Side-chain replacements in a minibinder designed against Endonuclease I

The target was Endonuclease I, or possibly one domain of it, with the sequence: MSPRFTRLKTIGSQTLKFRSKFEKKIWNNAKKSKRKIEYEPQDSHLSYTLSRKYIPDFRLPNGILVEAKGRFTSQDRTKMLRVQLENPGLDIRLLFQRANNRLTKSPNSLMYWQWAERHGFEWAEGETIPAQWWKE

The starting design was a 65-residue minibinder with the sequence: EEDDYDNMSNEELVEIVKIQLLRIKYMKEKGKSKKYIKRLKKAAMYAIKKLNKKDYKKFKKLLNQ

Structure prediction before any mutation:
């Protein structure tokens, strides 16, 4: 989560809110020397990426990966989509405790199994990995 | 609101569709069943239906090759 500045000002003659006295001294010295300088310029075009590791719950001898889910939150779904997008050759499947649970409280939200099918994940329900998954 | 794709830009969905076509290719090469491949194609079509008109036409054609 990026640091939050409660107020940013346009560059120029307006009052700035520095994060430290050191930065304020640097700014003041640049201004004393009649130098043009920006403090915390807009960062809308500067980004960076953090890598995360995903460890599936189980792996079958044939390489099928299984993720077991009781609750299937928005964070879980984002993770599964990102993992599959970045690893298109993997066969990742979902084993739901209750596949008919809905994603949200809305009666129009998808059920877990519907989400899985629409997003390209094989799925099953219960506490037993289907025998068929071992045979594929 | 009811599906994660509805909150994505067309550009993000195009990337997803490209990956789903690649998944279909890989799973065919691995010898996955016709039923498995049909389900992957159905999922890809679901994403394709969320695209703008131009990209929908393009990727629907590519999916059906």
């Amino acid at each position: 989560m990026s640091p939050r500045f409660t107020r940013l000002k346009t560059i120029g003659s307006q009052t700035l809110k520095f994060r430290s006295k050191f930065e304020k001294k640097i700014w003041n010295n640049a201004k004393k020397s009649k130098r043009k300088i920006e403090y915390e310029p807009q960062d809308s075009h500067l980004s960076y990426t953090l890598s995360r590791k995903y460890i599936p719950d189980f792996r079958l001898p044939n390489g099928i990966l299984v993720e077991a889910k009781g609750r299937f939150t928005s964070q879980d779904r984002t993770k599964m989509l990102r993992v599959q997008l970045e690893n298109p050759g993997l066969d990742i499947r979902l084993l739901f405790q209750r596949a008919n649970n809905r994603l949200t409280k809305s009666p129009n939200s998808l059920m877990y199994w519907q989400w899985a099918e629409r997003h390209g994940f094989e799925w099953a329900e219960g506490e037993t990995i289907p025998a068929q998954w071992w045979k594929e | 609101e009811e599906d994660d794709y509805d909150n994505m830009s067309n550009e993000e969905l195009v990337e997803i569709v490209k990956i789903q076509l690649l998944r279909i290719k890989y799973m065919k090469e691995k010898g996955k069943s016709k039923k498995y491949i049909k389900r992957l194609k159905k999922a890809a079509m679901y994403a394709i239906k969320k695209l703008n008109k131009k990209d929908y036409k393009k990727f629907k054609k590519l999916l059906n090759q």

The site comprised a target helix bearing R77, L81, Q84 and L85, the following P88–L90 loop, strand residues D91 and R93, and the stretch from W115 to E122. The binder met it with an N-terminal loop, two helices and the loop joining them. All structures and binding outcomes described here were computed, and none was confirmed by experiment. Each variant was built on and compared with the template, the best design up to that point.

For I19L, M27R and K30Y together, the predicted outcome was a loss of affinity. In the binder's first helix, L19 added target Q84 to its contacts, R27 gained a hydrogen bond to the backbone of target L90, and position 30 traded a backbone bond with target G89 for one with N62. These contacts did not explain the loss.

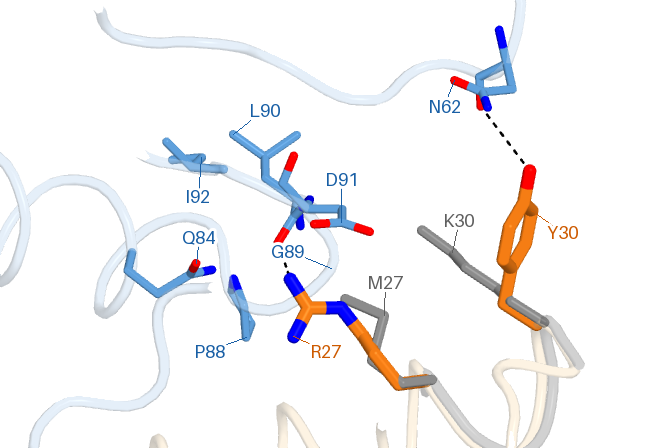
M27R and K30Y near target N62, G89, L90 and D91, with old side chains in gray, new ones in orange and target residues in blue. Each close-up shows one of several predicted models, with close polar atoms joined by dashes; the description keeps to bonds found in a majority of the models.

The combination of I19T, Y36D and A43F was predicted to hurt binding severely, and no reliable pose emerged. Binder I19 had rested against target L85 and P88, while Y36, in the second helix, had hydrogen-bonded to target D91. An aspartate facing D91 and E122 may have been repelled, although lost hydrophobic contact at 19 or added bulk at 43 could also have mattered.

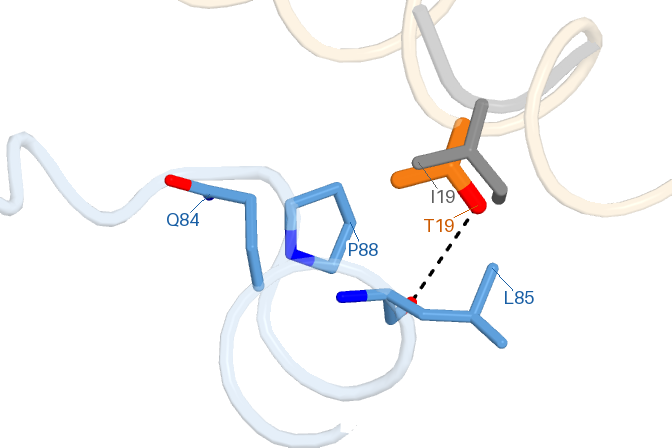
I19T beside target Q84, L85 and P88.

With Y26Q and Y46R, interaction was expected to be strongly disfavoured, and the binder could not be placed with confidence. Its Y26 had covered target P88 and G89, and Y46 had lain against target R118. Both rings were removed, and position 46 acquired a charge likely to repel R118.

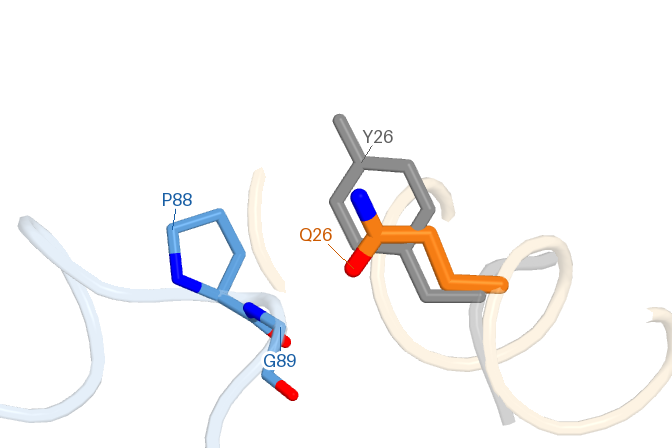
Y26Q near target P88 and G89, with the variant laid onto the earlier design's pose.

For E2Q, Y36I and Y46S, the prediction was a large loss of affinity. All three new side chains only grazed the target. The hydrogen bonds and close contacts that the binder's tyrosines had made with target D91 and R118 disappeared, suggesting that the shorter residues lacked the necessary reach.

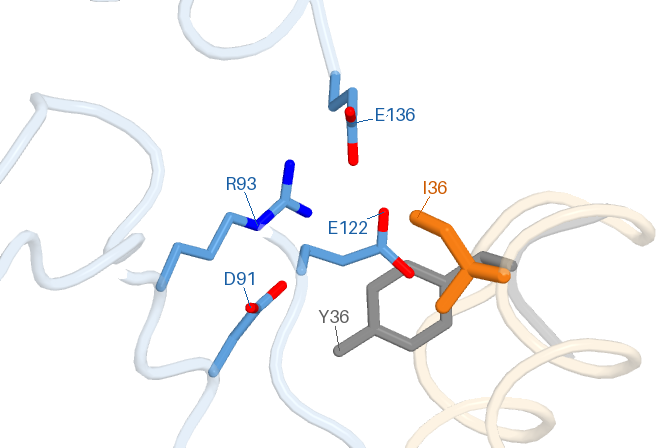
Y36I with target D91, R93, E122 and E136.

The R23Y, Y36W and R39D replacements hurt predicted binding and changed the pose. Binder R23 had bonded to the backbone of target G120, whereas Y23 lay against target L81, Q84, L85 and H119. Binder W36 and D39 both met target R118, giving up the hydrogen bond to D91 and the salt bridge to E122, respectively. The new contacts apparently did not compensate.

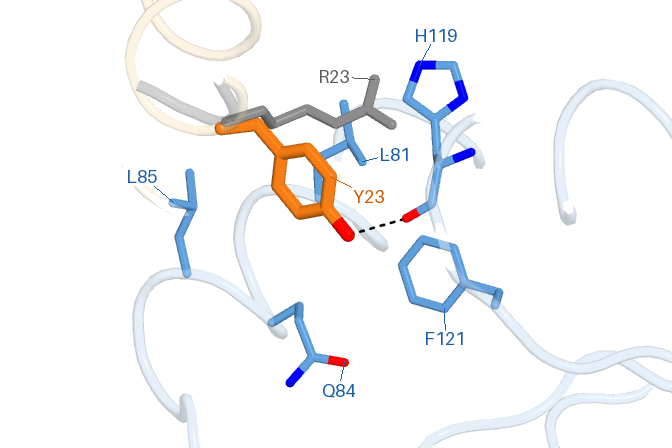
R23Y among target L81, Q84, L85 and H119, with the old binder laid onto the new pose.

Under the I16L and Y46F variant, the modelled interaction was disfavoured. Binder L16 made closer contact with target L85, while F46 stayed against target R118 but lacked the hydroxyl that had bonded to it. Neither replacement could be singled out as the cause.

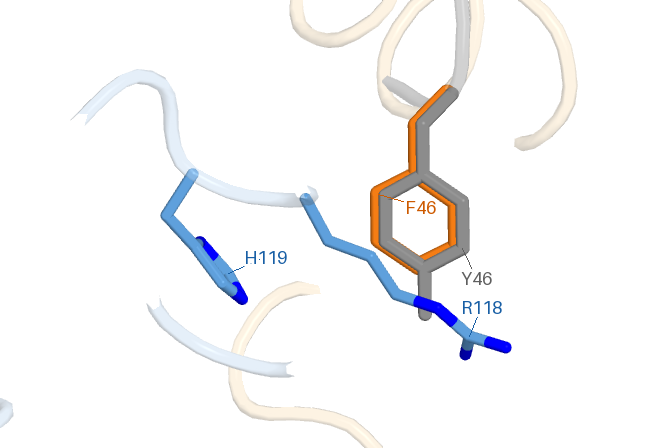
Y46F beside target R118 and H119.

Y26S with A43Y gave a large predicted loss of affinity and no dependable pose. Serine removed the binder ring covering target P88 and G89. Binder A43 had sat just off target E117 to G120, where there may have been too little room for tyrosine.

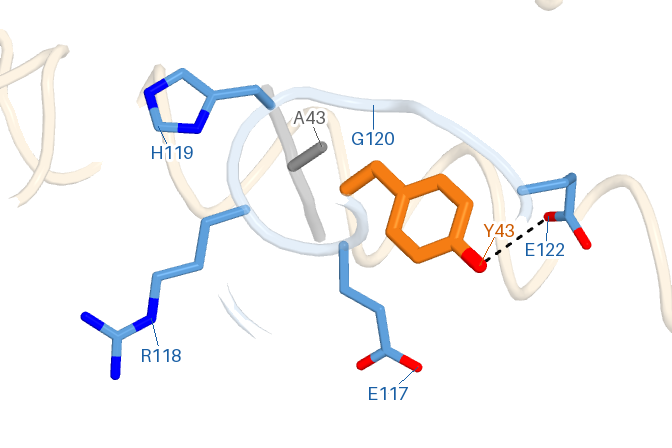
A43Y with target E117, R118, H119, G120 and E122.

Y5L, E15M and R23E were together computed to hurt binding badly, leaving the pose unresolved. Binder E15 had scarcely reached target L85, but Y5 had hydrogen-bonded to target H119 and R23 to the carbonyl of G120. Leucine and glutamate could not donate those bonds, which may have contributed.

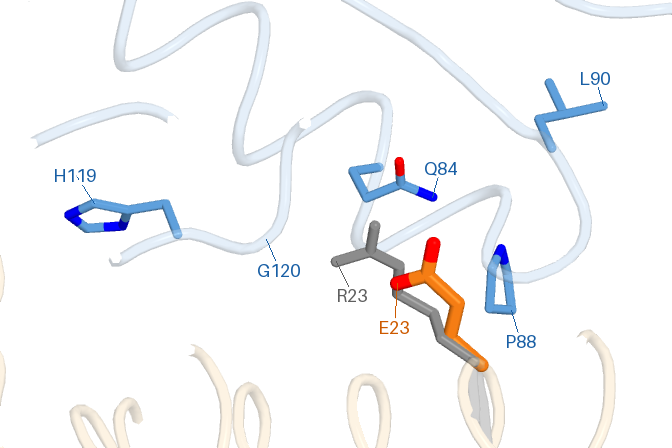
R23E near target Q84, P88, H119 and G120, with the variant laid onto the earlier design's pose.

With E2L, D3E and K32R, interaction was predicted to be favoured, and this variant became the template. Binder position 2 left target N108 and S109 for L81, R82 and L85, a largely greasy patch suited to leucine. Binder E3 gave up a bond to target H119 and took over from D4 the salt bridge to R77 and the hydrogen bond to W115. In the connecting loop, R32 kept the salt bridge to target D91 and added a bond to the N62 backbone. The credit could not be divided among the three.

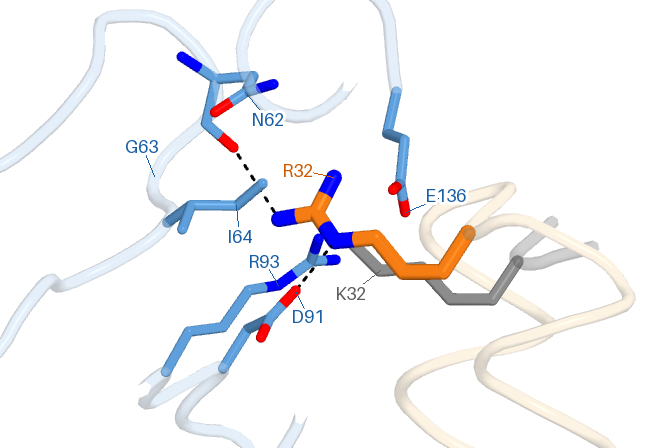
K32R with target N62, I64, D91, R93 and E136.

For R23H, M27D and R39K, the computed outcome was a large loss of affinity, without a credible pose. Binder R23 had bonded to target Q84 and the H119 and G120 backbone, perhaps beyond the reach of histidine. Binder M27 had touched target D91, which aspartate would tend to repel. K39 preserved the charge that had paired with target E117 and E122.

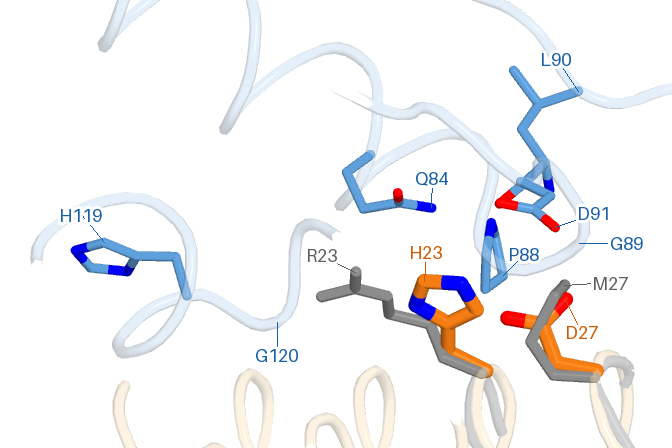
R23H and M27D near target Q84, D91, H119 and G120, with the variant laid onto the earlier design's pose.

The K35D and Y46F pair was roughly neutral for predicted binding, and the template was retained. Binder position 35 lost its faint contact with target E122, and R39 lost its salt bridge to E117. F46 again lay against target R118 without a hydrogen bond, so the hydroxyl appeared dispensable, at least in this setting.

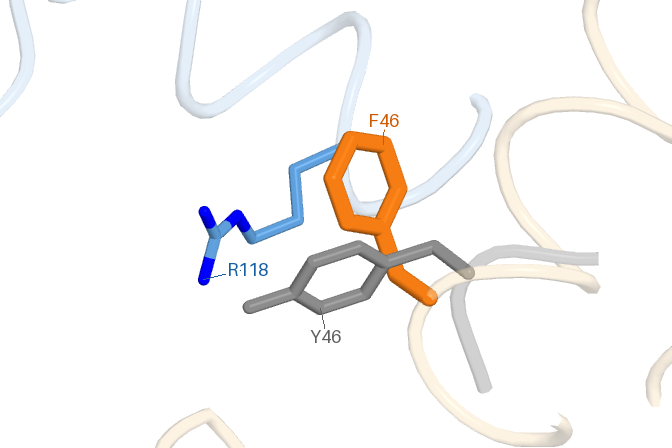
Y46F beside target R118.

Under the E1A and R23K variant, the expected interaction was favoured, and both replacements were carried forward. Binder position 1 had no stable target contact before or after. K23 kept the bonds to target Q84 and the G120 backbone but lost that to H119, while binder Y5 regained its bond to H119 and I19 its contact with P88. Lysine may have let its neighbours settle better, though its effect was not isolated.

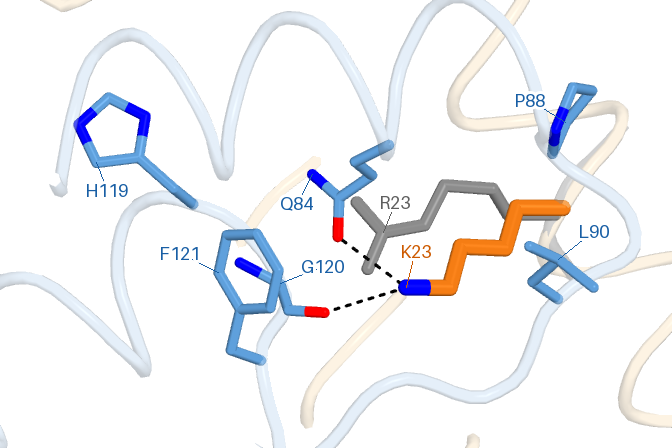
R23K with target Q84, P88, H119 and G120.

For Y46K alone, the predicted outcome was a loss of affinity. The lysine still touched target R118 but replaced a hydrogen-bonding ring with a like charge, and binder Y5 and E3 lost their bonds to target H119 and W115. Since phenylalanine had once been tolerated here, repulsion or loss of the ring was a likelier cause than the missing hydroxyl.

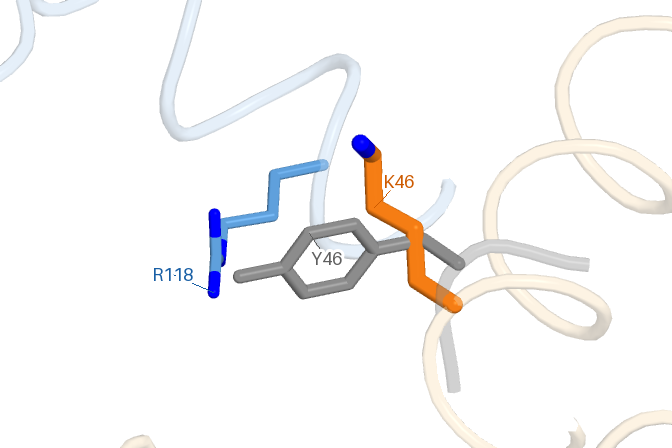
Y46K beside target R118.

The R32T replacement greatly hurt modelled binding. Despite lying near target R93, the binder's arginine had paired with D91, touched I64 and bonded to the backbones of N62 and E136. The short, neutral threonine kept none of these interactions, and neighbouring binder S33 also lost its hold on target E136.

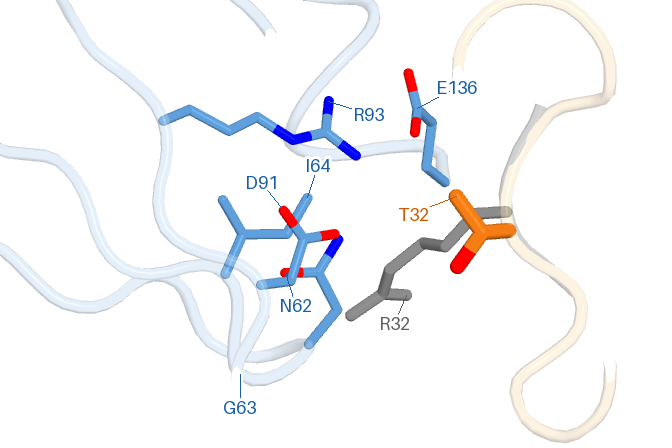
R32T with target N62, I64, D91, R93 and E136.

With R32H, interaction was predicted to be strongly disfavoured. Histidine touched target D91 but formed neither the salt bridge nor the backbone bonds, and binder Y5 lost contact with target H119. Together with the threonine result, this suggested that position 32 required both length and positive charge.

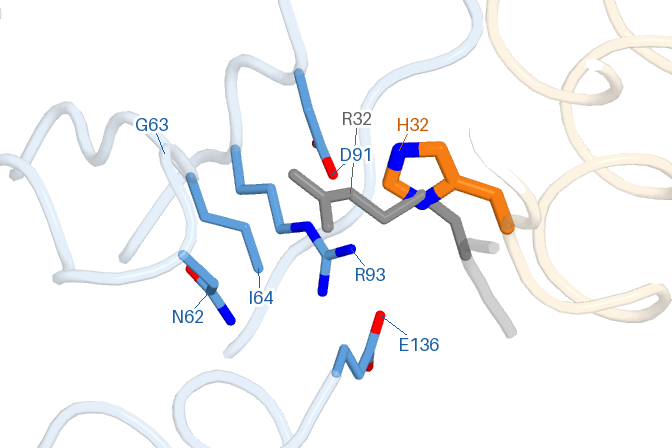
R32H with target N62, I64, D91, R93 and E136.

K30D with A43N produced a large computed loss of affinity. Binder position 30 remained marginal to the interface, while N43 bonded to the backbone of target R118 and pressed against H119 and G120. Binder Y5 and K23, however, lost their bonds to those last two residues. The larger side chain may have displaced them, although a contribution from K30D was not excluded.

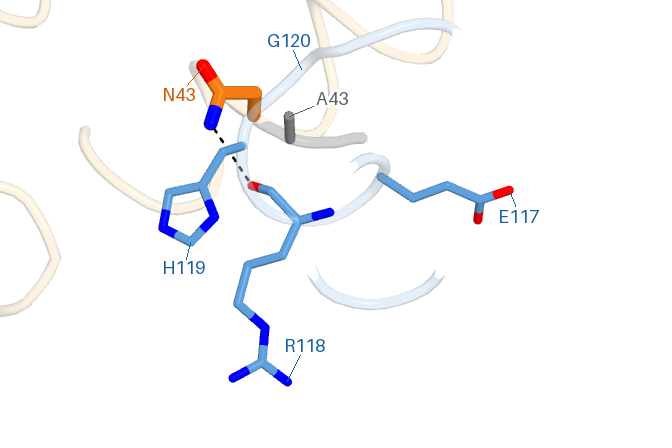
A43N against target E117, R118, H119 and G120.

The R39M replacement was predicted to help binding and was adopted. The binder's arginine had formed salt bridges with target E117 and E122. Methionine stayed in contact with both and extended to G120 and F121. A flexible nonpolar chain probably fitted this surface well enough to outweigh the ion pairs, which often contribute little when exposed to water.

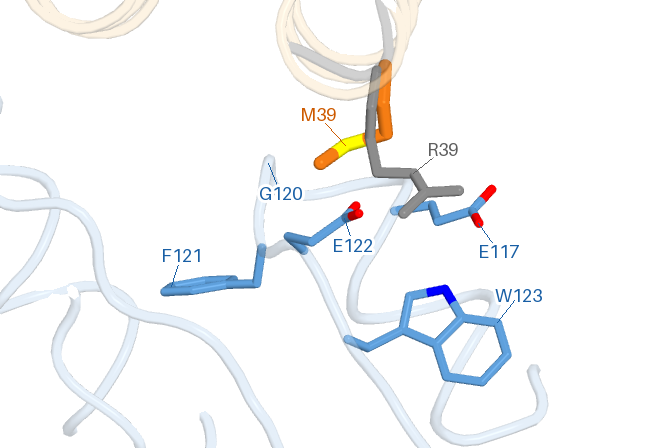
R39M with target E117, G120, F121 and E122.

The best design overall carried E1A, E2L, D3E, R23K, K32R and R39M. Its predicted binding was far better than that of the starting design, and its interface was modelled with confidence. Its sequence was: ALEDYDNMSNEELVEIVKIQLLKIKYMKEKGRSKKYIKMLKKAAMYAIKKLNKKDYKKFKKLLNQ

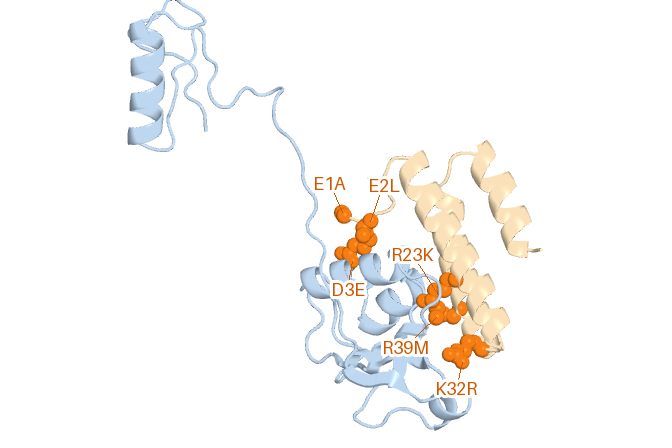
The whole final complex, with the target in pale blue, the binder in pale orange and side chains that differ from the start as orange spheres.

On the evidence of single replacements, the predictions favoured a long cation at binder position 32, with arginine engaging target D91 and nearby backbone. They also favoured methionine at 39, over target G120 and F121, and tyrosine over lysine at 46, against target R118. Combined replacements gave less certain support to leucine at 2 on the target's L81–L85 patch, glutamate at 3 facing R77 and W115, and lysine at 23 reaching Q84 and G120. The best design also retained I19 and Y26 around target P88, and tyrosines at 5 and 36 bonded to target H119 and D91.

The predictions argued against short side chains at binder position 32 and positive charge beside target R118. More tentatively, they disfavoured acids facing target D91, removal of the rings at binder positions 26 and 36, and enlargement of binder A43, since every such change came with other replacements.